The target is a DUF4265 domain-containing protein from Micromonospora.

Target sequence: MAGAVYINHLDPLGKNAPYQIAMVDLTYAGLPGQVEQLCLNSLDDRRFRIACIPFCAYGLAYLDEVVLDPEGVFVQNLVAFSGNRVLRALVHEGGGDSADEVCGSIKSVAADLGLGVEMHGERFLAFDIPRDVDVRQLVDVMASWASRGALNFEWSDVRSFVYSRG

Starting minibinder: SPANEAVQLMFKAIGELDKVKGDKEKLKEKAKEFKPQFEKKKEKYKDKKLAVEINQDGINLAEEALK

Predicted starting complex, target first:
Amino acid sequence: MAGAVYINHLDPLGKNAPYQIAMVDLTYAGLPGQVEQLCLNSLDDRRFRIACIPFCAYGLAYLDEVVLDPEGVFVQNLVAFSGNRVLRALVHEGGGDSADEVCGSIKSVAADLGLGVEMHGERFLAFDIPRDVDVRQLVDVMASWASRGALNFEWSDVRSFVYSRG
Amino acid sequence: SPANEAVQLMFKAIGELDKVKGDKEKLKEKAKEFKPQFEKKKEKYKDKKLAVEINQDGINLAEEALK
Repeated sequence: MAGAVYINHLDPLGKNAPYQIAMVDLTYAGLPGQVEQLCLNSLDDRRFRIACIPFCAYGLAYLDEVVLDPEGVFVQNLVAFSGNRVLRALVHEGGGDSADEVCGSIKSVAADLGLGVEMHGERFLAFDIPRDVDVRQLVDVMASWASRGALNFEWSDVRSFVYSRG
Repeated sequence: SPANEAVQLMFKAIGELDKVKGDKEKLKEKAKEFKPQFEKKKEKYKDKKLAVEINQDGINLAEEALK
């Protein structure tokens, strides 16, 4: 907490404000000293539904259901999977390809597929992937850009969610 | 909880500072609005370690914006 870097969701995919705000410690994600602030909607006195597309936290997705720690500050447990997945990309500068063109390319394909998107800054994109959507076209265009060194991308569920505080 | 209040204030402060991040004078104005709010909560909940830490992070956020 002291001196932490806070990653937040300025324009969460879920538009049902007001939100309960909770944090995920990103040490397990390889980002010690950073936390991600997630937007949540209350389901009852113990359970919350994720209202944003996690940028850095692993193993959490849009509409997943979670419980918080006793103080109501950190996500403690994932208790129900929504079936949605998260595909996220960091677009690089300094390569031979225009970062704006790369971002526009993948956003255009995602829009054609009807996918929700959130951005953190100008070059980090997170896409919500509902269970029944075939995303081969999006993955193919991302892989093509990645082969040129223009971006890196990953599924958020390559690792399970792990509660960490410290 | 006191720590939860600090988290909510932090989220609000980050969002409002981002809305004016391209305007140095407006950024300073918003930082001056938020800094006392974090300071007040830090003192009010001085016996609650996590709340103190998060409100101190809010103070630091505002101080950086004042530079």

All structures and binding changes described here came from computational prediction, and none was observed in an experiment.

Carrying p.Gln8Val/p.Asp57His, the binder was predicted to attach far less firmly than the starting design, our first template. Gln8, on the binder's helix 1, had lain against target Ile21 and hydrogen-bonded to its backbone. Asp57, on helix 3, had touched target Ala2 and Tyr6 and hydrogen-bonded to Tyr6 and the Gly3 backbone. The variant had no reliable docking position. Valine's side chain cannot hydrogen-bond and histidine lacks aspartate's negative charge, so either could have been responsible.

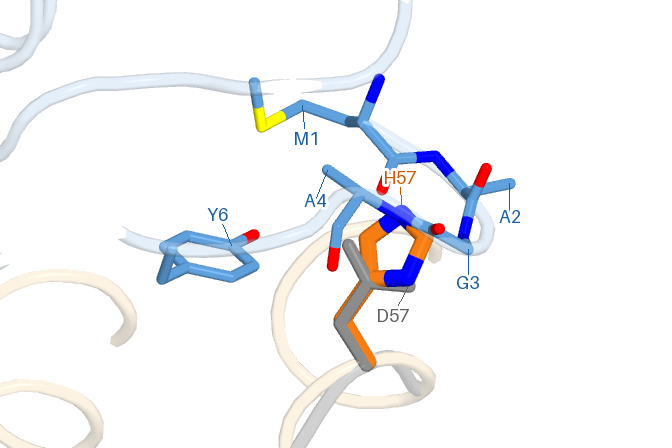
p.Asp57His laid onto the earlier pose near target Gly3 and Tyr6, with the old side chain gray, the new one orange and target residues blue. The close-ups each come from a single predicted structure, whose polar contacts are dashed; the text counts only contacts that most of the models share.

For p.Glu53Arg/p.Ile54Val, the call was a steep drop in predicted binding. Both helix 3 residues had rested against target Met1, and the model could no longer place the binder with confidence. Reversing a charge and shortening a hydrophobic neighbor may each have disturbed the fit around that methionine.

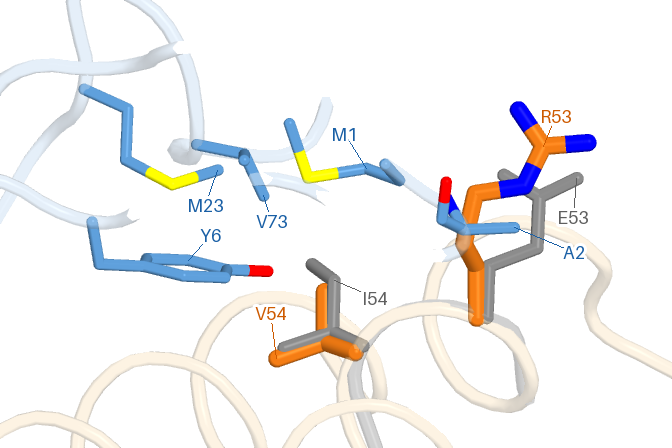
p.Glu53Arg/p.Ile54Val laid onto the earlier pose near target Met1 and Ala2.

In the next round, p.Asn4Leu appeared to compromise modelled binding severely. Asn4, early in helix 1, had hydrogen-bonded to target Gln20. Leucine is similar in size but has no polar group to offer, which may be why no convincing complex emerged.

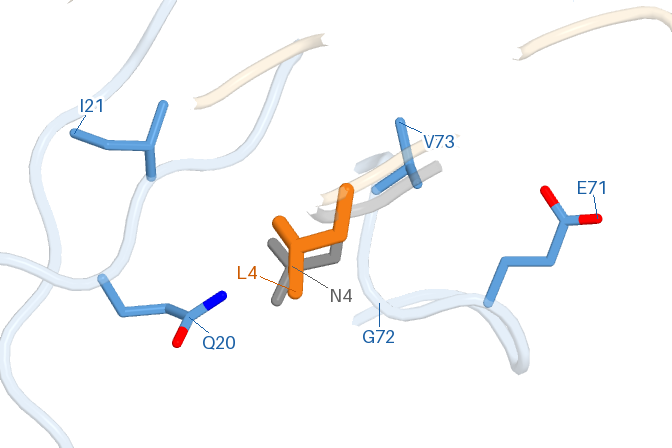
p.Asn4Leu near target Gln20 and Gly72.

With p.Gly15Phe, the binder was expected to hold on more firmly. Gly15 in helix 1 had only grazed Leu10, in a target loop, whereas the phenylalanine ring settled against it. The gain plausibly came from covering a greasy side chain, and removing a flexible glycine may also have steadied the helix. This design became the template.

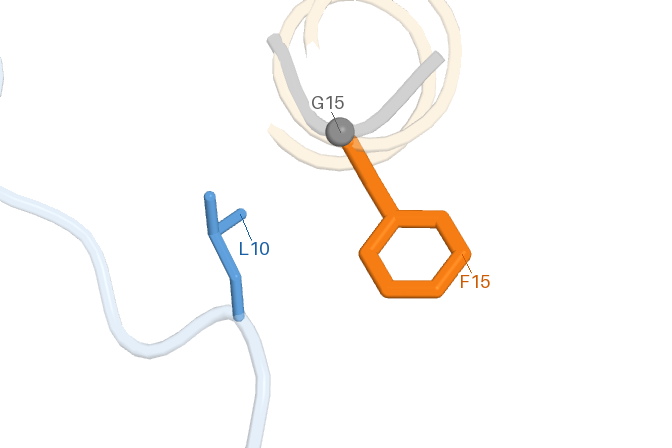
p.Gly15Phe beside target Leu10.

The forecast for p.Phe11Ile/p.Asp57Gln was much weaker binding. In the template, Phe11 on helix 1 had leaned on target Ile21 and Cys39, while Asp57 kept its hydrogen bonds to Gly3 and Tyr6. The variant's placement was uncertain. Isoleucine has less reach than phenylalanine, and glutamine is longer than aspartate and uncharged, but their effects could not be separated.

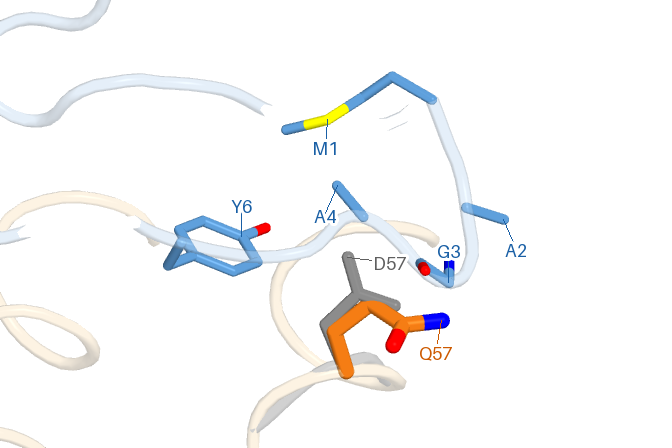
p.Asp57Gln laid onto the earlier pose near target Gly3 and Tyr6.

According to the model, p.Leu50Glu weakened binding sharply. Leu50 on helix 3 had nestled against target Met1, and with glutamate there the binder found no dependable position. A carboxylate is costly to take out of water and was probably a poor partner for methionine's nonpolar side chain.

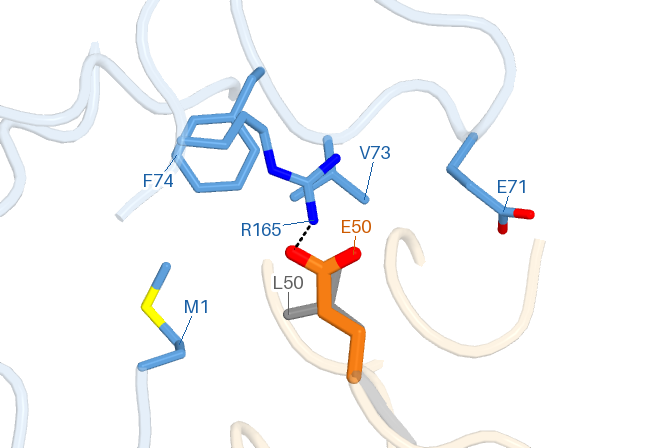
p.Leu50Glu near target Met1 and Val73.

A binder bearing p.Ile14Val/p.Leu50Glu was predicted to grip far less firmly. Ile14 on helix 1 had touched target Asn8, and Leu50 had touched Met1. Again there was no trustworthy complex. Since Glu50 had done as much alone, the round showed only that the smaller valine did not rescue it.

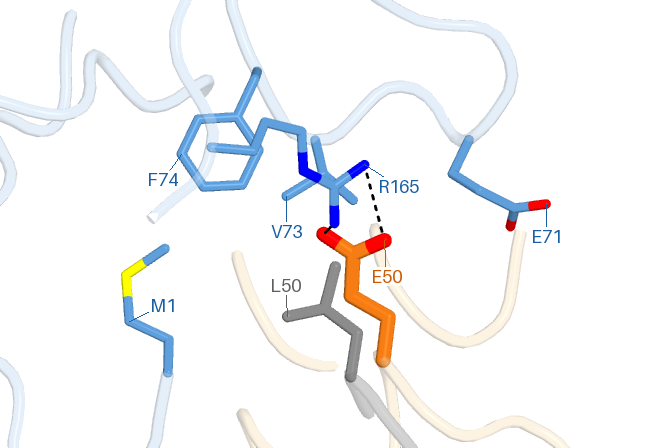
p.Leu50Glu near target Met1, Val73 and Phe74.

For p.Glu53Ser, computed binding went down. In this template, Glu53 had hydrogen-bonded to the backbone of target Met1 and lain against Ala2. Serine made no lasting contact with the target, probably because it was too short to reach the start of that chain.

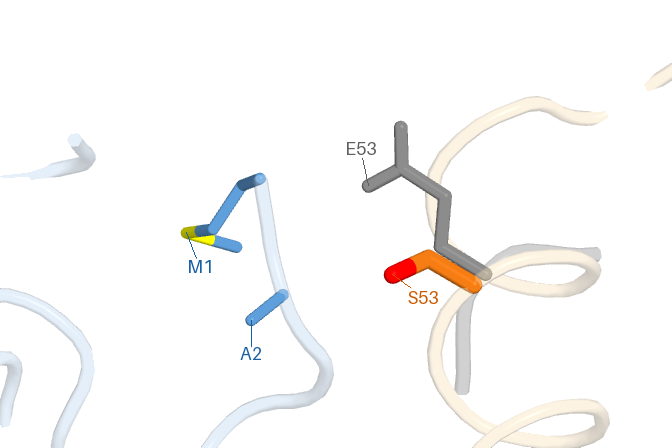
p.Glu53Ser beside target Met1 and Ala2.

The pair p.Val7Asn/p.Asp57Glu appeared to do heavy damage to predicted binding. Val7 on helix 1 had sat against Ile21 and Met23, hydrophobic residues on a target strand, and Asp57 had bonded to Gly3 and Tyr6. The model settled on no clear arrangement. Asparagine brought polarity to a greasy patch, while glutamate kept the charge but lengthened its reach, and either might have spoiled the fit.

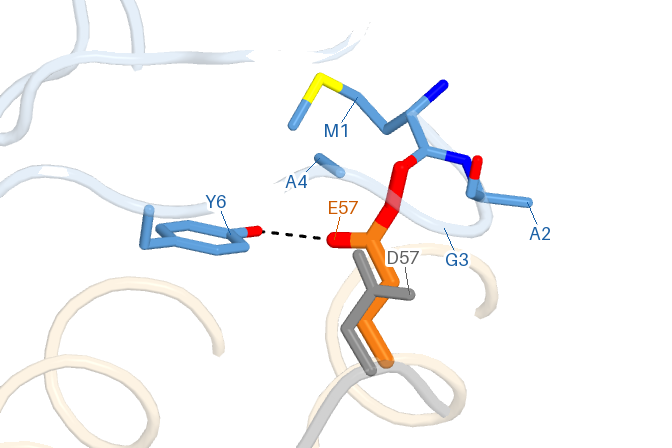
p.Asp57Glu near target Gly3 and Tyr6.

Given p.Leu50Tyr, the binder was expected to attach much more weakly. The leucine's contact with target Met1 gave way to an uncertain docking. With both glutamate and tyrosine faring badly, the site seemed to prefer a medium-sized, wholly nonpolar side chain.

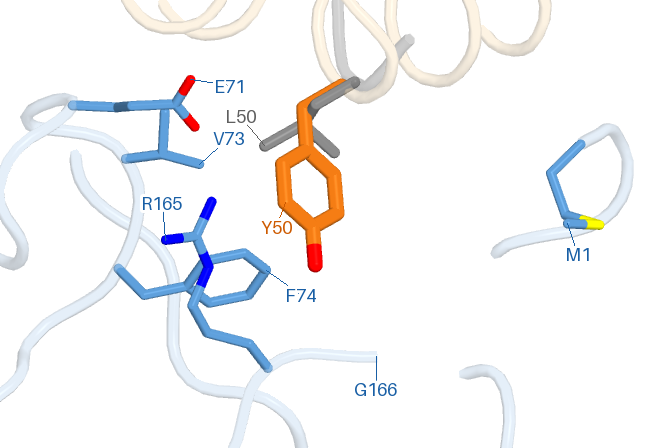
p.Leu50Tyr near target Met1, Val73 and Phe74.

The call on p.Ser1Asn/p.Glu53Lys was a large fall in modelled binding. Ser1, in the binder's opening loop, had touched target Glu71 and hydrogen-bonded to its backbone, while Glu53 had held the Met1 backbone. No credible pose remained. Lysine cannot accept a hydrogen bond as glutamate can, although the bulkier asparagine may have contributed too.

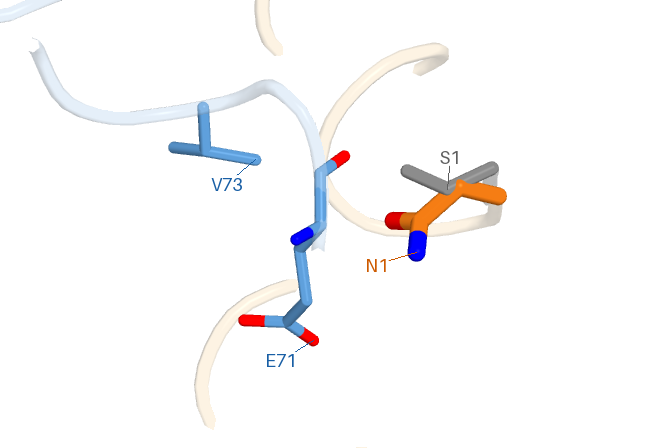
p.Ser1Asn near target Glu71 and Val73.

By the model's reckoning, p.Ala3Phe greatly impaired binding. Ala3 in helix 1 had just brushed target Val73, and the phenylalanine variant could not be placed reliably. The contacts did not reveal why, though the ring may have lacked room beside that loop. A light contact was evidently no guarantee of space to fill.

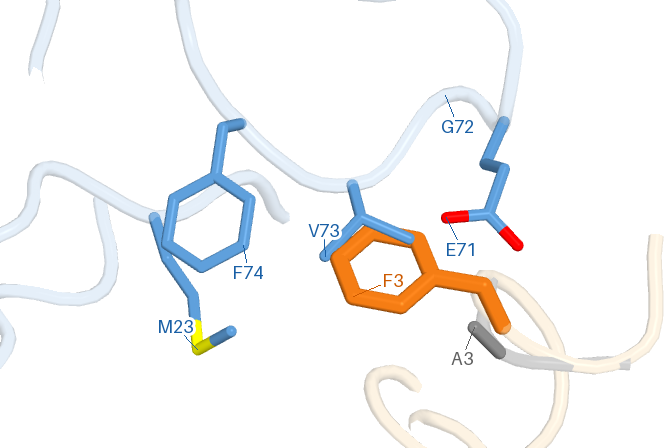
p.Ala3Phe laid onto the earlier pose near target Gly72 and Val73.

Carrying p.Phe11Ser, the binder was predicted to attach more firmly. Phe11 had contacted target Ile21 and Cys39, while serine kept only Ile21. The contacts did not explain the gain, but a large ring was apparently dispensable here. Ser11 joined Phe15 in the new template.

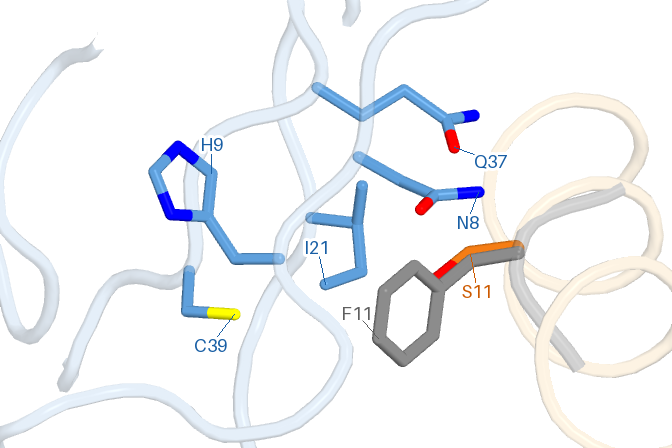
p.Phe11Ser near target Ile21 and Cys39.

For p.Asn4Asp, predicted binding fell steeply. Asn4 was by now hydrogen-bonded to the backbone of target Gly72, and the aspartate variant had no well-defined position. The two residues are nearly the same shape, but aspartate, like the leucine tried earlier, normally cannot donate a side-chain hydrogen bond. That suggested the position needed a donor.

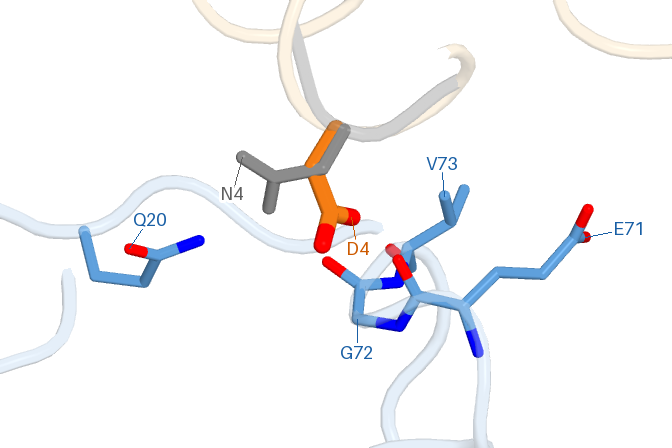
p.Asn4Asp laid onto the earlier pose near target Glu71 and Gly72.

Together, p.Met10Leu/p.Ile14Gln appeared to boost computed binding. On the binder's helix 1, Leu10 lay against target Tyr6 as methionine had. Ile14 had touched target Tyr6 and Asn8, whereas Gln14 hydrogen-bonded to target Gln37. An amide suits that polar neighborhood, and leucine is less floppy than methionine, but neither mutation was tested alone. Both entered the template.

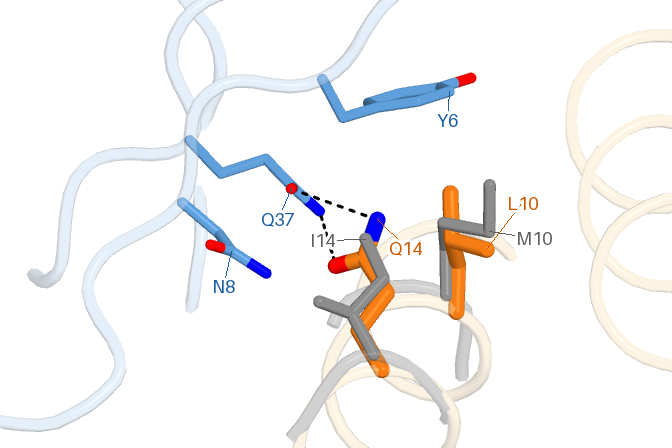
p.Met10Leu/p.Ile14Gln near target Tyr6, Asn8 and Gln37.

With p.Gln14Arg/p.Glu53Asp, the binder was expected to hold far less firmly. Arg14 rested on target Tyr6 and gave up glutamine's hydrogen bond to Gln37. Asp53 touched target Met1 but lost glutamate's backbone bond to it and the contact with Ala2. Both mutations traded a hydrogen bond for simple contact, which probably accounted for the decline. Keeping the negative charge at 53 had not been enough to keep its bond.

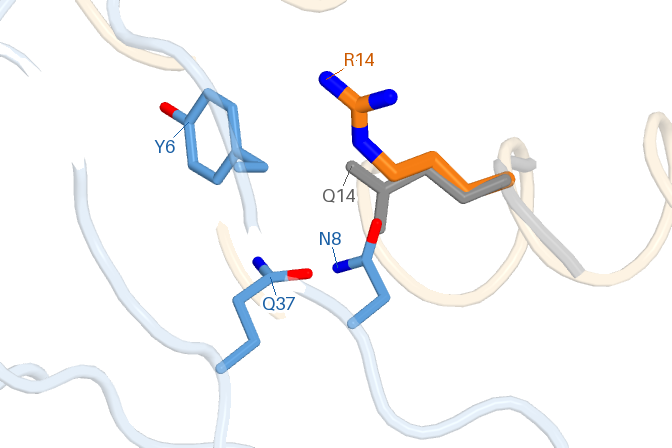
p.Gln14Arg near target Tyr6, Asn8 and Gln37.

The prediction for p.Leu10Pro was a major loss of binding. The binder's Leu10 had rested on target Tyr6, and the proline variant docked with no certainty. Proline lacks the backbone hydrogen that a helix relies on, so it probably distorted helix 1 as well as shrinking that contact.

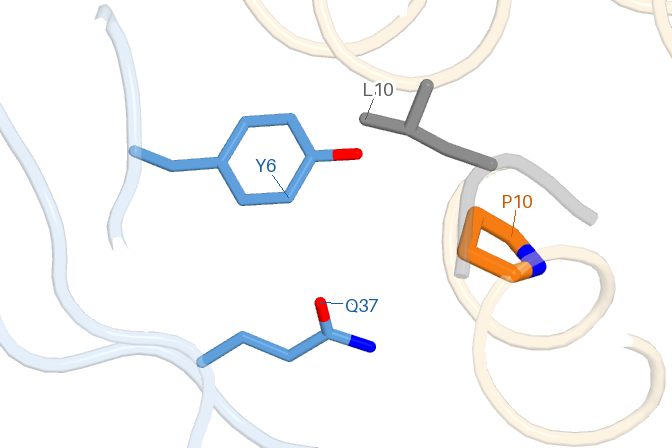
p.Leu10Pro near target Tyr6 and Gln37.

In the model, p.Asn4His/p.Ser11Phe appeared to strengthen binding. His4 kept asparagine's hydrogen bond to the target's Gly72 backbone, consistent with the need for a donor. Ser11 had touched only target Ile21, while the restored Phe11 reached Asn8, His9, Leu10, Tyr19 and Ile21, and no longer met Cys39. Removing this ring had helped earlier, so its value may have depended on the changed neighbors at 10 and 14, or the gain may have come from His4. Both mutations were kept.

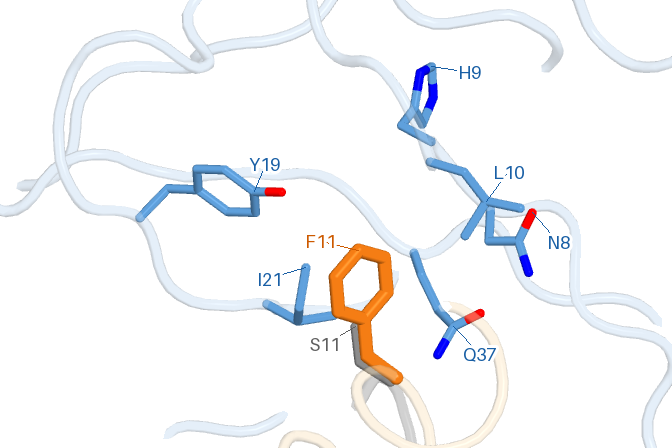
p.Ser11Phe near target Asn8, His9, Leu10, Tyr19 and Ile21.

That design was the best overall, with a confidently modelled interface and far stronger predicted binding than the start. Its net changes were p.Asn4His/p.Met10Leu/p.Ile14Gln/p.Gly15Phe.

Final minibinder: SPAHEAVQLLFKAQFELDKVKGDKEKLKEKAKEFKPQFEKKKEKYKDKKLAVEINQDGINLAEEALK

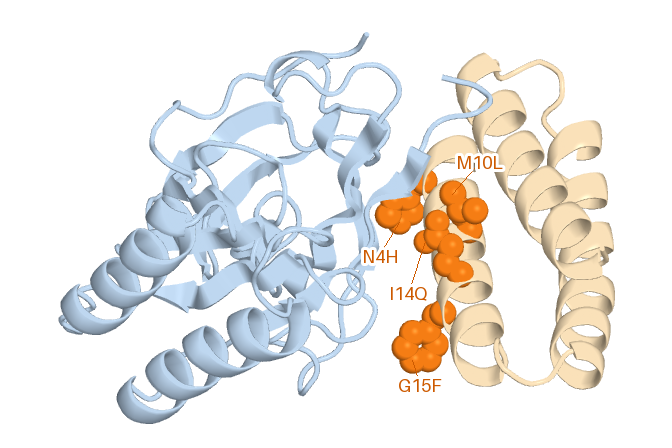
The final complex, with the target pale blue, the binder pale orange and side chains that differ from the start as orange spheres.

For this target, the predictions favored an interface carried by helices 1 and 3. Along helix 1, they favored a hydrogen-bond donor at binder position 4 facing target Gly72, leucine at 10 on target Tyr6, glutamine at 14 bonding to target Asn8 and Gln37, and phenylalanine at 15 covering target Leu10. The binder's Val7 and Gln8 held the strand around target Ile21, Ser1 met target Glu71, and Asp18 also touched target Leu10, though none of these was tested alone. Position 11 depended on context, with serine and phenylalanine each appearing in an improved design.

On helix 3, the predictions favored nonpolar Leu50 and Ile54 against target Met1, Glu53 reaching the Met1 backbone, and Asp57 bonding to target Gly3 and Tyr6. No change on this helix helped, although 54 and 57 were only ever altered alongside another position. The predictions argued against a bulky ring at binder position 3, leucine or aspartate at 4, proline at 10, a charged or large polar side chain at 50, and a short one at 53.